# A nanobody against the Y86 strand of CopC

Y86 is the most distinctive residue of this site: an aromatic side chain on an edge of the target where a binder can both stack and hydrogen-bond. It belongs to the strand segment N85–E90 of the copper resistance protein CopC from the Rhizobium/Agrobacterium group. Beside it lies a loop carrying G80, A81, A82, P83 and P84, which is small, greasy and almost free of charge. Further along the strand, K87 offers a positive charge, while D89 and E90 offer negative ones.

Target, CopC: MRRLPTTLWAMALGFVIVNAVSAWGDGFENVILSSTKDAKESEATFTTDTPKIFVQAHMTDAVKSGSTVVVSWIAVDTGGAAPPNYKIDEVSLHVILANVIDSALSKPNNGWPVGDYNVVFSVDGAVRETIDFKVK

The binder is a nanobody, and residues are numbered sequentially along each chain as shown.

Starting nanobody: QVQLQESGGGLVQPGGSLRLSCAASGSISGDYYLGWYRQPPGKQREWVATINSEGTLYYADSVKGRFAISRDNAKNTVYLQMNDLKPEDTAVYYCNAHIDGRDSWGQGTQVTVSS

Here is the predicted structure of the unmutated complex.
């Protein structure tokens, strides 16, 4: 599913500036983050005892066959439980025929540190999509 | 898997200094974090300082300006220079390596700052 780009309208000397913030060239759509595998609705907040967090995305034709897709899990700010922007783990996929990529991260032994996190999708080393979540 | 061995802990007066060393055996390459955590008496282990594979340094707020992390790649050793030590720095200090999503830990070295 694609959304039309939306933009901030600026009025300067009668010019209209269209800033297309869109999924053009990002390569990923229908990105779902959830405590349940194969969920249909995305969640943005989880608890410290959440057993596992799943992410799934559909790859568009902008992700070419032969590309390497990397899904990285980042602890952005956990209030001193880890360094800032700490890469917890990542998985990679060499794309041939797949249209779906998924990843999951299990709860650490001492529970998820409270804080801000994201999941980053990269294609051949270039970041294409970032999904934020919180643990409370 | 990398094996880690700390040294340099001991008893020191407030305001004093210590240098901890962490010798690593095994290969460390690719994306990694090397660093120090500490466990104060009766408390959970907390993060202290980290150096990543690009050489970027990170410090917990409680130690900024007093502690300095460094690495000697030729010796495969990570150091923690601890200056202006305070009683609240008393803890077992652990060396950590986070490589490819996996953690390795040393046995710990005791640092005691007596008031």
């Amino acid at each position: 599913m694609r959304r039309l780009p939306t933009t901030l309208w600026a009025m300067a000397l009668g010019f209209v500036i269209v800033n297309a913030v869109s999924a053009w060239g990002d390569g990923f759509e229908n990105v779902i983050l959830s405590s349940t595998k194969d969920a249909k609705e995305s969640e943005a907040t989880f608890t410290t005892d959440t057993p596992k967090i799943f992410v799934q995305a559909h790859m568009t034709d902008a992700v070419k066959s032969g590309s390497t897709v990397v899904v990285s899990w980042i602890a952005v700010d956990t209030g001193g439980a880890a360094p800032p922007n700490y890469k917890i783990d990542e998985v990679s996929l060499h794309v041939i025929l797949a249209n779906v990529i998924d990843s999951a991260l299990s709860k650490p032994n001492n529970g998820w540190p409270v804080g801000d996190y994201n999941v980053v999708f990269s294609v051949d080393g270039a970041v294409r999509e970032t999904i934020d979540f919180k643990v409370k | 898997q990398v094996q880690l061995q700390e040294s340099g802990g001991g008893l020191v007066q407030p305001g004093g200094s210590l240098r901890l060393s962490c010798a690593a055996s095994g290969s460390i390459s690719g994306d990694y974090y090397l660093g120090w955590y500490r466990q104060p008496p009766g408390k959970q282990r907390e993060w202290v300082a980290t150096i990543n594979s690009e050489g970027t340094l990170y410090y917990a707020d409680s130690v900024k300006g007093r502690f300095a992390i460094s690495r000697d790649n030729a010796k495969n050793t990570v150091y923690l220079q601890m200056n202006d030590l305070k009683p609240e720095d008393t803890a077992v200090y652990y060396c950590n390596a986070h490589i490819d999503g996996r953690d390795s830990w040393g046995q710990g070295t005791q640092v005691t700052v007596s008031s």

Every structure and every binding outcome below is computed; none is measured. In the starting model, D31 and Y33 (CDR1) and H98 (CDR3) address the strand, while W47 (framework), T50 and Y58 (CDR2) cover the proline loop. Each variant is compared with the template, meaning the best design so far, which at first is the starting nanobody.

## Y33H

The substitution replaces Y33 in CDR1, whose ring stacks on the target's Y86 and whose side chain hydrogen-bonds to the backbone of K87. Probably, Y33H leaves the binder holding the target far less tightly. The model no longer places the complex with confidence, so no contacts can be read for H33. Histidine is still aromatic, but it is smaller and more polar than tyrosine, which may weaken the packing on Y86. The template is unchanged.

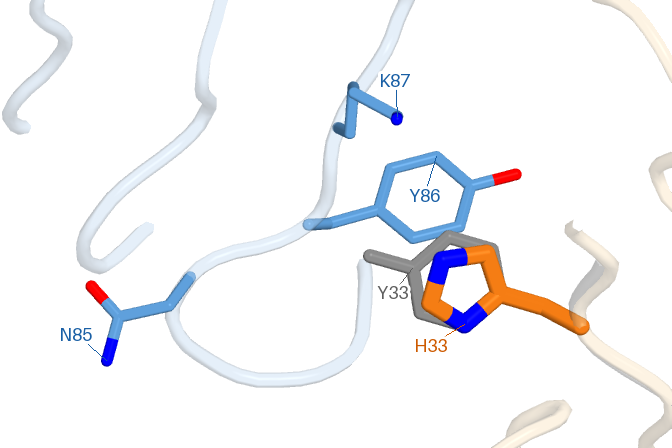
Y33H laid onto the earlier design's pose, with the old side chain in gray, the new one in orange, and target residues N85, Y86 and K87 in blue. In every panel, a dashed line is a polar contact in that particular model; the description keeps to bonds found in a majority of the models.

## G101W with D103N

Both substitutions fall in CDR3. G101 makes only slight contact with the target's I88 and D89, and D103 just reaches Y86. Against the target, the double variant is predicted to perform far worse than the template. Neither W101 nor N103 has a reliable position in the model. One substitution adds great bulk and the other removes a negative charge; either might be responsible, and the pair cannot separate them. The starting nanobody remains the template.

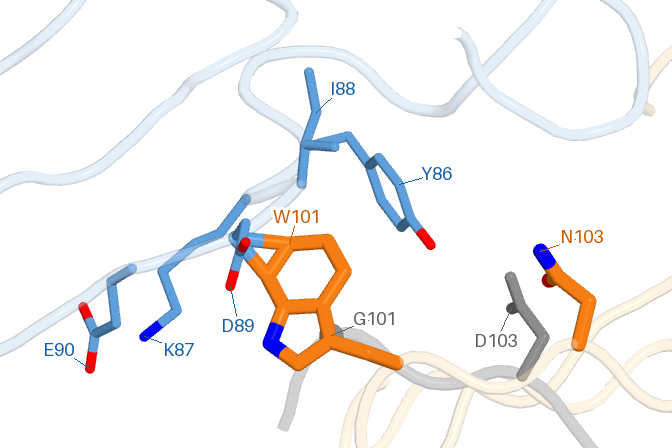
G101W and D103N, with target residues Y86, K87, I88, D89 and E90.

## Y58W

Y58 sits in CDR2 and lays its ring against the target's P84. With Y58W in place, the binder is now predicted to bind the target far less readily. The placement of the complex becomes uncertain, and W58 has no contact that can be trusted. Tryptophan keeps the aromatic character, so its larger size is the likelier problem beside P84. The template stays as it was.

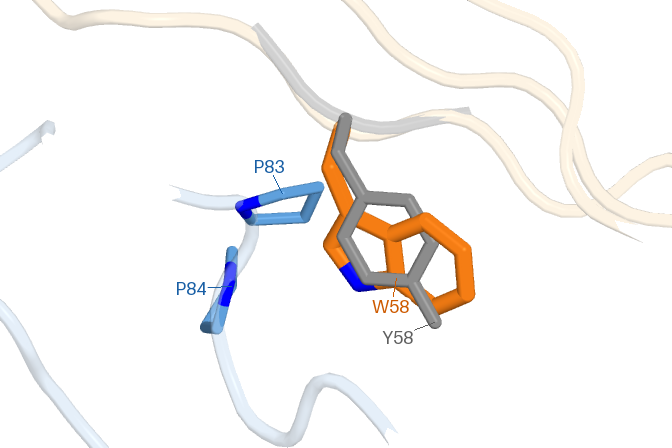
Y58W laid onto the earlier design's pose, with target residues P83 and P84.

## Y33L with G101A

Here the Y33 position, with its stacking on Y86 and its hydrogen bond to the K87 backbone, receives leucine, while G101, at the fringe of I88 and D89, receives alanine. The pair is flagged as probably far looser than the template. No dependable arrangement of L33 or A101 emerges. Leucine is greasy but has neither an aromatic ring nor a hydroxyl, so it cannot replace both roles of Y33; the share owed to G101A is unknown. The template is not replaced.

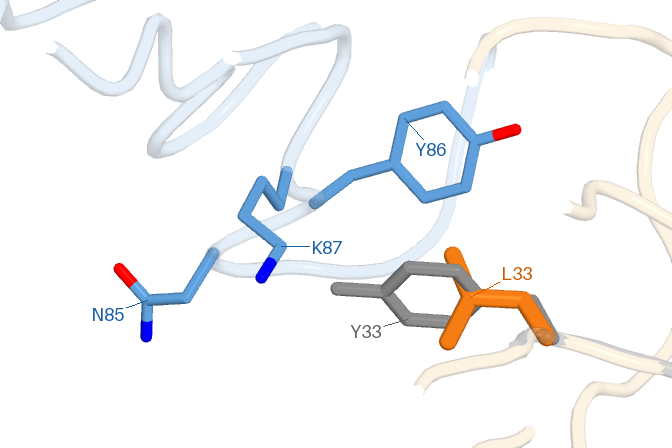
Y33L laid onto the earlier design's pose, with target residues N85, Y86 and K87.

## H98Q with G101R

H98, in CDR3, packs on the target's Y86, hydrogen-bonds with it, and hydrogen-bonds through its side chain to the backbone of I88. G101 lightly meets I88 and D89. The binder is changed by H98Q and G101R, and what follows for predicted binding is severe impairment. The new side chains cannot be located with confidence. Glutamine can still hydrogen-bond but lacks an aromatic ring for Y86, which may matter, though the large, charged arginine could equally be at fault. The starting nanobody is retained.

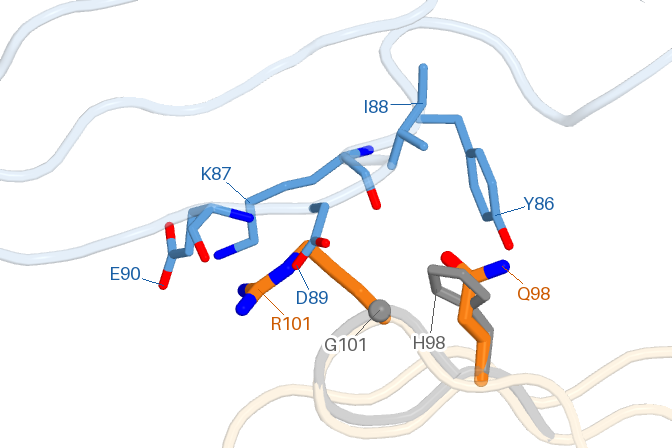
H98Q and G101R laid onto the earlier design's pose, with target residues Y86, K87, I88, D89 and E90.

## Y33L with Y58M

This variant changes two tyrosines: Y33, which stacks on Y86 and bonds to the K87 backbone, and Y58, which packs on P84. Probably, the two substitutions leave the binder gripping the target far less tightly. The modelled complex is too uncertain to assign contacts to L33 or M58. Both replacements are hydrophobic but not aromatic, so greasiness alone may not be enough here, although the pair does not show which loss weighs more. The template carries on unaltered.

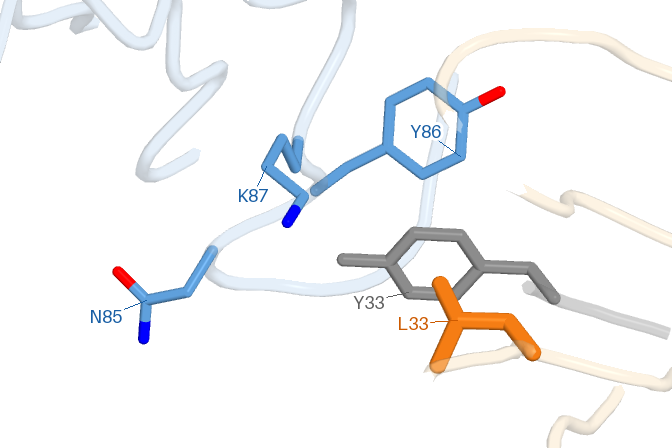
Y33L, with target residues N85, Y86 and K87.

## Y58R

The same CDR2 tyrosine, packed on the target's P84, now becomes arginine. Against the target, the Y58R variant is predicted to perform far worse than the template. R58 finds no reliable place. A long, positively charged side chain is probably a poor exchange for an aromatic ring next to uncharged proline. The template keeps Y58.

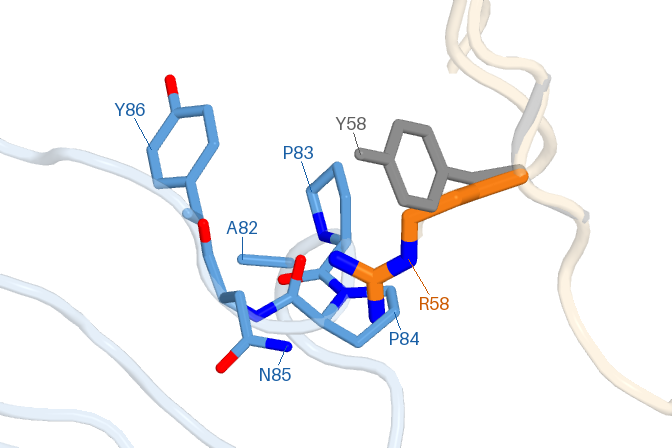
Y58R laid onto the earlier design's pose, with target residues A82, P83, P84, N85 and Y86.

## D31P

D31, in CDR1, forms a salt bridge with the target's K87, though its negative charge also lies close to that of E90. With D31P, the binder is now expected to bind the target far less readily. The model gives no trustworthy pose for P31. Proline has no charge with which to answer K87, so loss of the salt bridge is a reasonable explanation. D31 stays in the template.

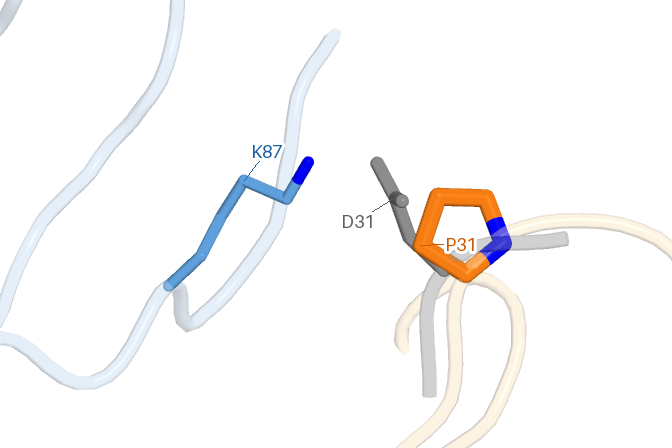
D31P laid onto the earlier design's pose, with target residue K87.

## D31E

The same salt-bridging position receives glutamate, which keeps the negative charge on a longer side chain. The variant is flagged as probably far looser than the template. E31 cannot be placed reliably against K87. Since the charge is preserved, the extra length may be what does not suit the site, but the contacts do not settle the matter. The template still carries aspartate.

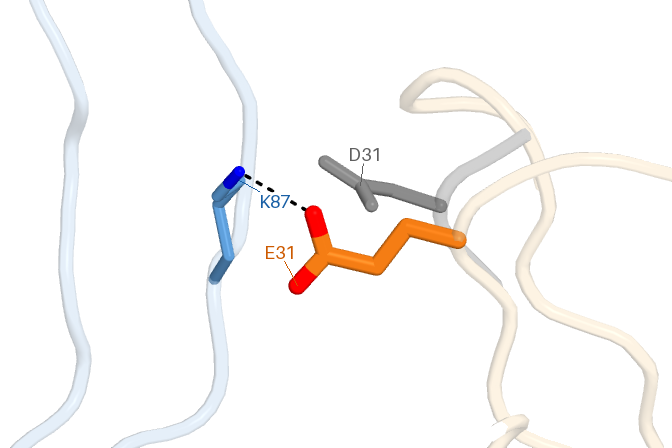
D31E, with target residue K87.

## Y33E

Y33, stacked on Y86 and bonded to the backbone of K87, is exchanged for glutamate. The binder is changed by Y33E, and what follows for predicted binding is marked impairment. No firm contacts can be assigned to E33. Glutamate replaces an aromatic surface with a negative charge and so has nothing to stack on the ring of Y86. The starting nanobody remains the template.

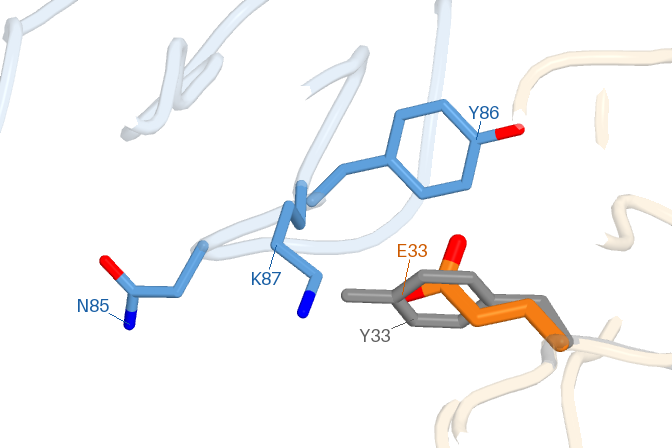
Y33E laid onto the earlier design's pose, with target residues N85, Y86 and K87.

## Y33L with D103N

Leucine again takes the place of Y33 and its contacts with Y86 and K87, now together with asparagine at D103, which only brushes Y86. Probably, the pair leaves the binder attached to the target far less tightly. Neither new residue settles into a credible pose. The missing ring and hydroxyl at position 33 offer a plausible reason, but a contribution from D103N cannot be excluded. The template does not change.

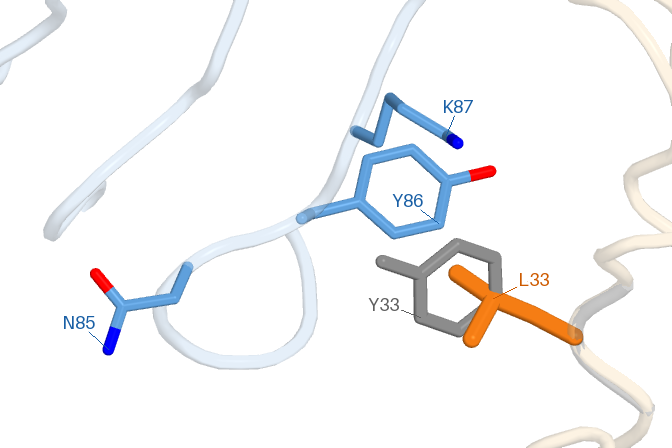
Y33L laid onto the earlier design's pose, with target residues N85, Y86 and K87.

## Y58S with G101W

Serine replaces Y58, which packs on P84, and tryptophan replaces G101, which makes slight contact with I88 and D89. Against the target, the double variant is predicted to perform better than the template. The pose shifts: S58 has no steady contact, W101 packs on K87, D89 and E90, and D31 loses its salt bridge with K87. The broad surface of tryptophan may compensate for what is given up, but the gain belongs to the pair. Both substitutions are carried forward, and this design becomes the template.

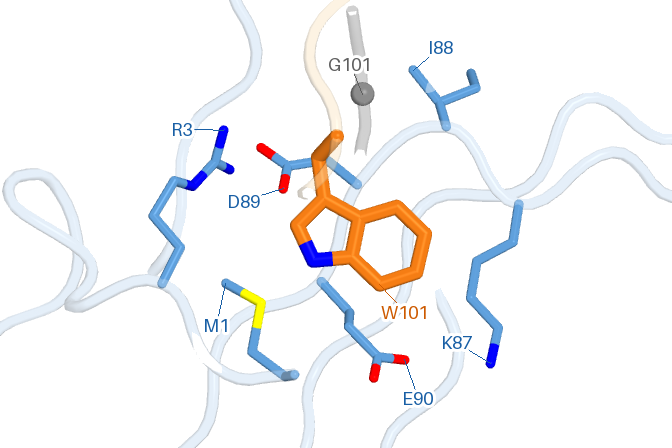
G101W, with target residues M1, R3, K87, I88, D89 and E90.

## D31Y with Y33V

In the new template, D31 has only the like charge of E90 nearby, while Y33 packs on Y86 and K87 and hydrogen-bonds to the K87 backbone. With D31Y and Y33V, the binder is now predicted to bind the target far less readily. Y31 and V33 have no dependable placement. Valine can neither stack like tyrosine nor form its side-chain hydrogen bond, which may explain the loss, though D31Y is not tested separately. The template with S58 and W101 stands.

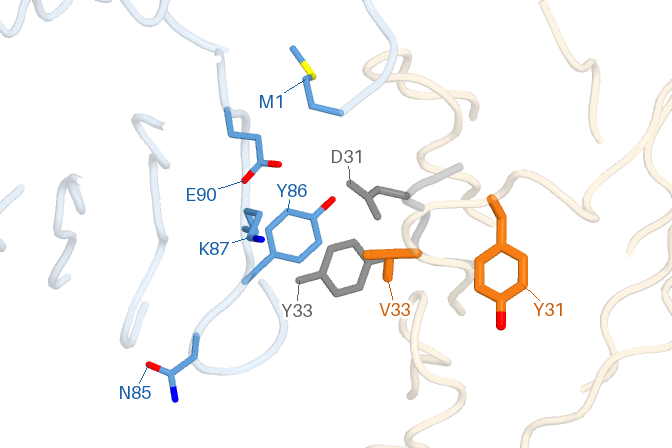
Y33V and D31Y laid onto the earlier design's pose, with target residues M1, N85, Y86, K87 and E90.

## T50V

T50, in CDR2, packs on the target's P83. The T50V variant is flagged as probably tighter than the template. V50 keeps the contact with P83, and the neighboring W47 now packs on G80 as well. Valine has a similar size to threonine but no hydroxyl, so a less polar surface against proline is the likely benefit. The substitution stands alone here, so the predicted gain can be assigned to it. V50 joins S58 and W101 in the template.

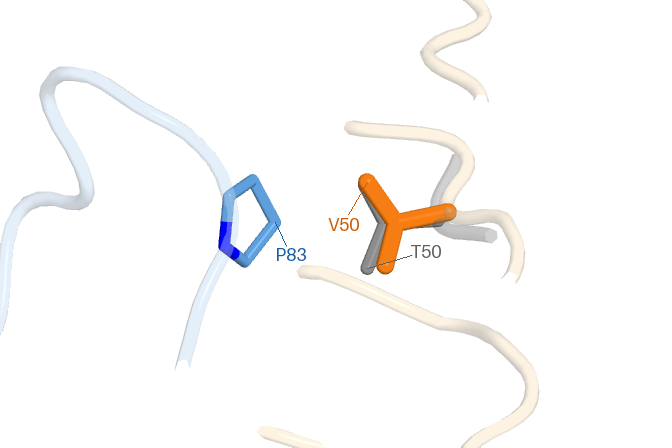
T50V, with target residue P83.

## D100S with W101G

D100, in CDR3, has no steady contact with the target, whereas W101 packs on K87, D89 and E90. The binder is changed by D100S and W101G, and what follows for predicted binding is enhancement. S100 grazes D89, G101 returns to light contact with I88 and D89, and D31 regains its salt bridge with K87. Removing a negative charge near acidic D89 may help, but the pair does not isolate that effect from the loss of tryptophan. Both substitutions are kept.

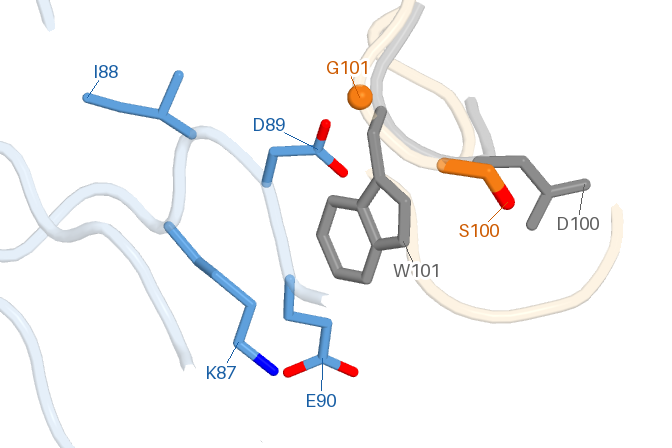
W101G and D100S, with target residues K87, I88, D89 and E90.

## The best design

This last variant is the overall best, and it is predicted to bind far better than the starting nanobody. It differs from the start by T50V, Y58S and D100S, position 101 having returned to glycine. Its interface is modelled with confidence, and W47 now also shares a backbone-to-backbone hydrogen bond with G80.

Final nanobody: QVQLQESGGGLVQPGGSLRLSCAASGSISGDYYLGWYRQPPGKQREWVAVINSEGTLSYADSVKGRFAISRDNAKNTVYLQMNDLKPEDTAVYYCNAHISGRDSWGQGTQVTVSS

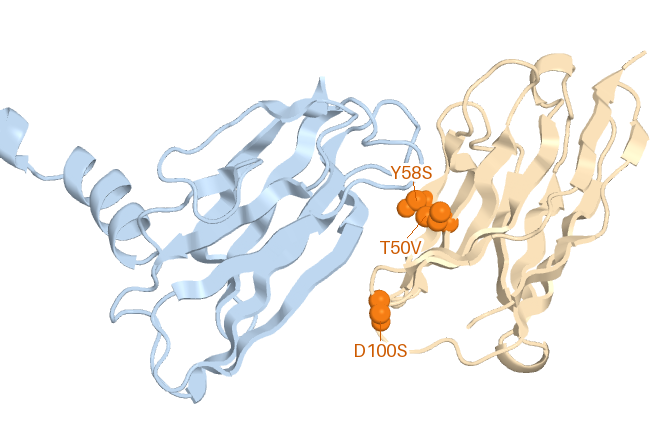
The whole final complex, with the target in pale blue, the binder in pale orange, and the side chains that differ from the start as orange spheres.

## What this target wants from a binder

The predictions favor an aromatic, hydrogen-bonding anchor on the strand. Tyrosine at position 33 serves Y86 and the K87 backbone together, and histidine, glutamate, leucine and valine all accompany large predicted losses, the last two only in pairs. H98 plays a related role on Y86 and I88, but its one replacement comes with G101R, so its importance is likely rather than shown.

At position 31, aspartate is favored opposite K87. Proline and even glutamate fare far worse, yet one improved design lacks the salt bridge, so the bridge alone does not decide the outcome.

Against the proline loop, compact and nonpolar contact is favored: V50 on P83, beside an unvaried W47 that covers G80, A82, P83 and P84. At position 58, tryptophan and arginine are best avoided. Serine is tolerated in the improved designs, although its own effect is never isolated.

In CDR3, position 101 depends on its surroundings: tryptophan appears in both a failing and an improved pair, and glycine returns in the best design. Near D89 and E90, avoiding surplus negative charge is a sensible but unproven guide. The effect of D103N remains open, since it is seen only in company.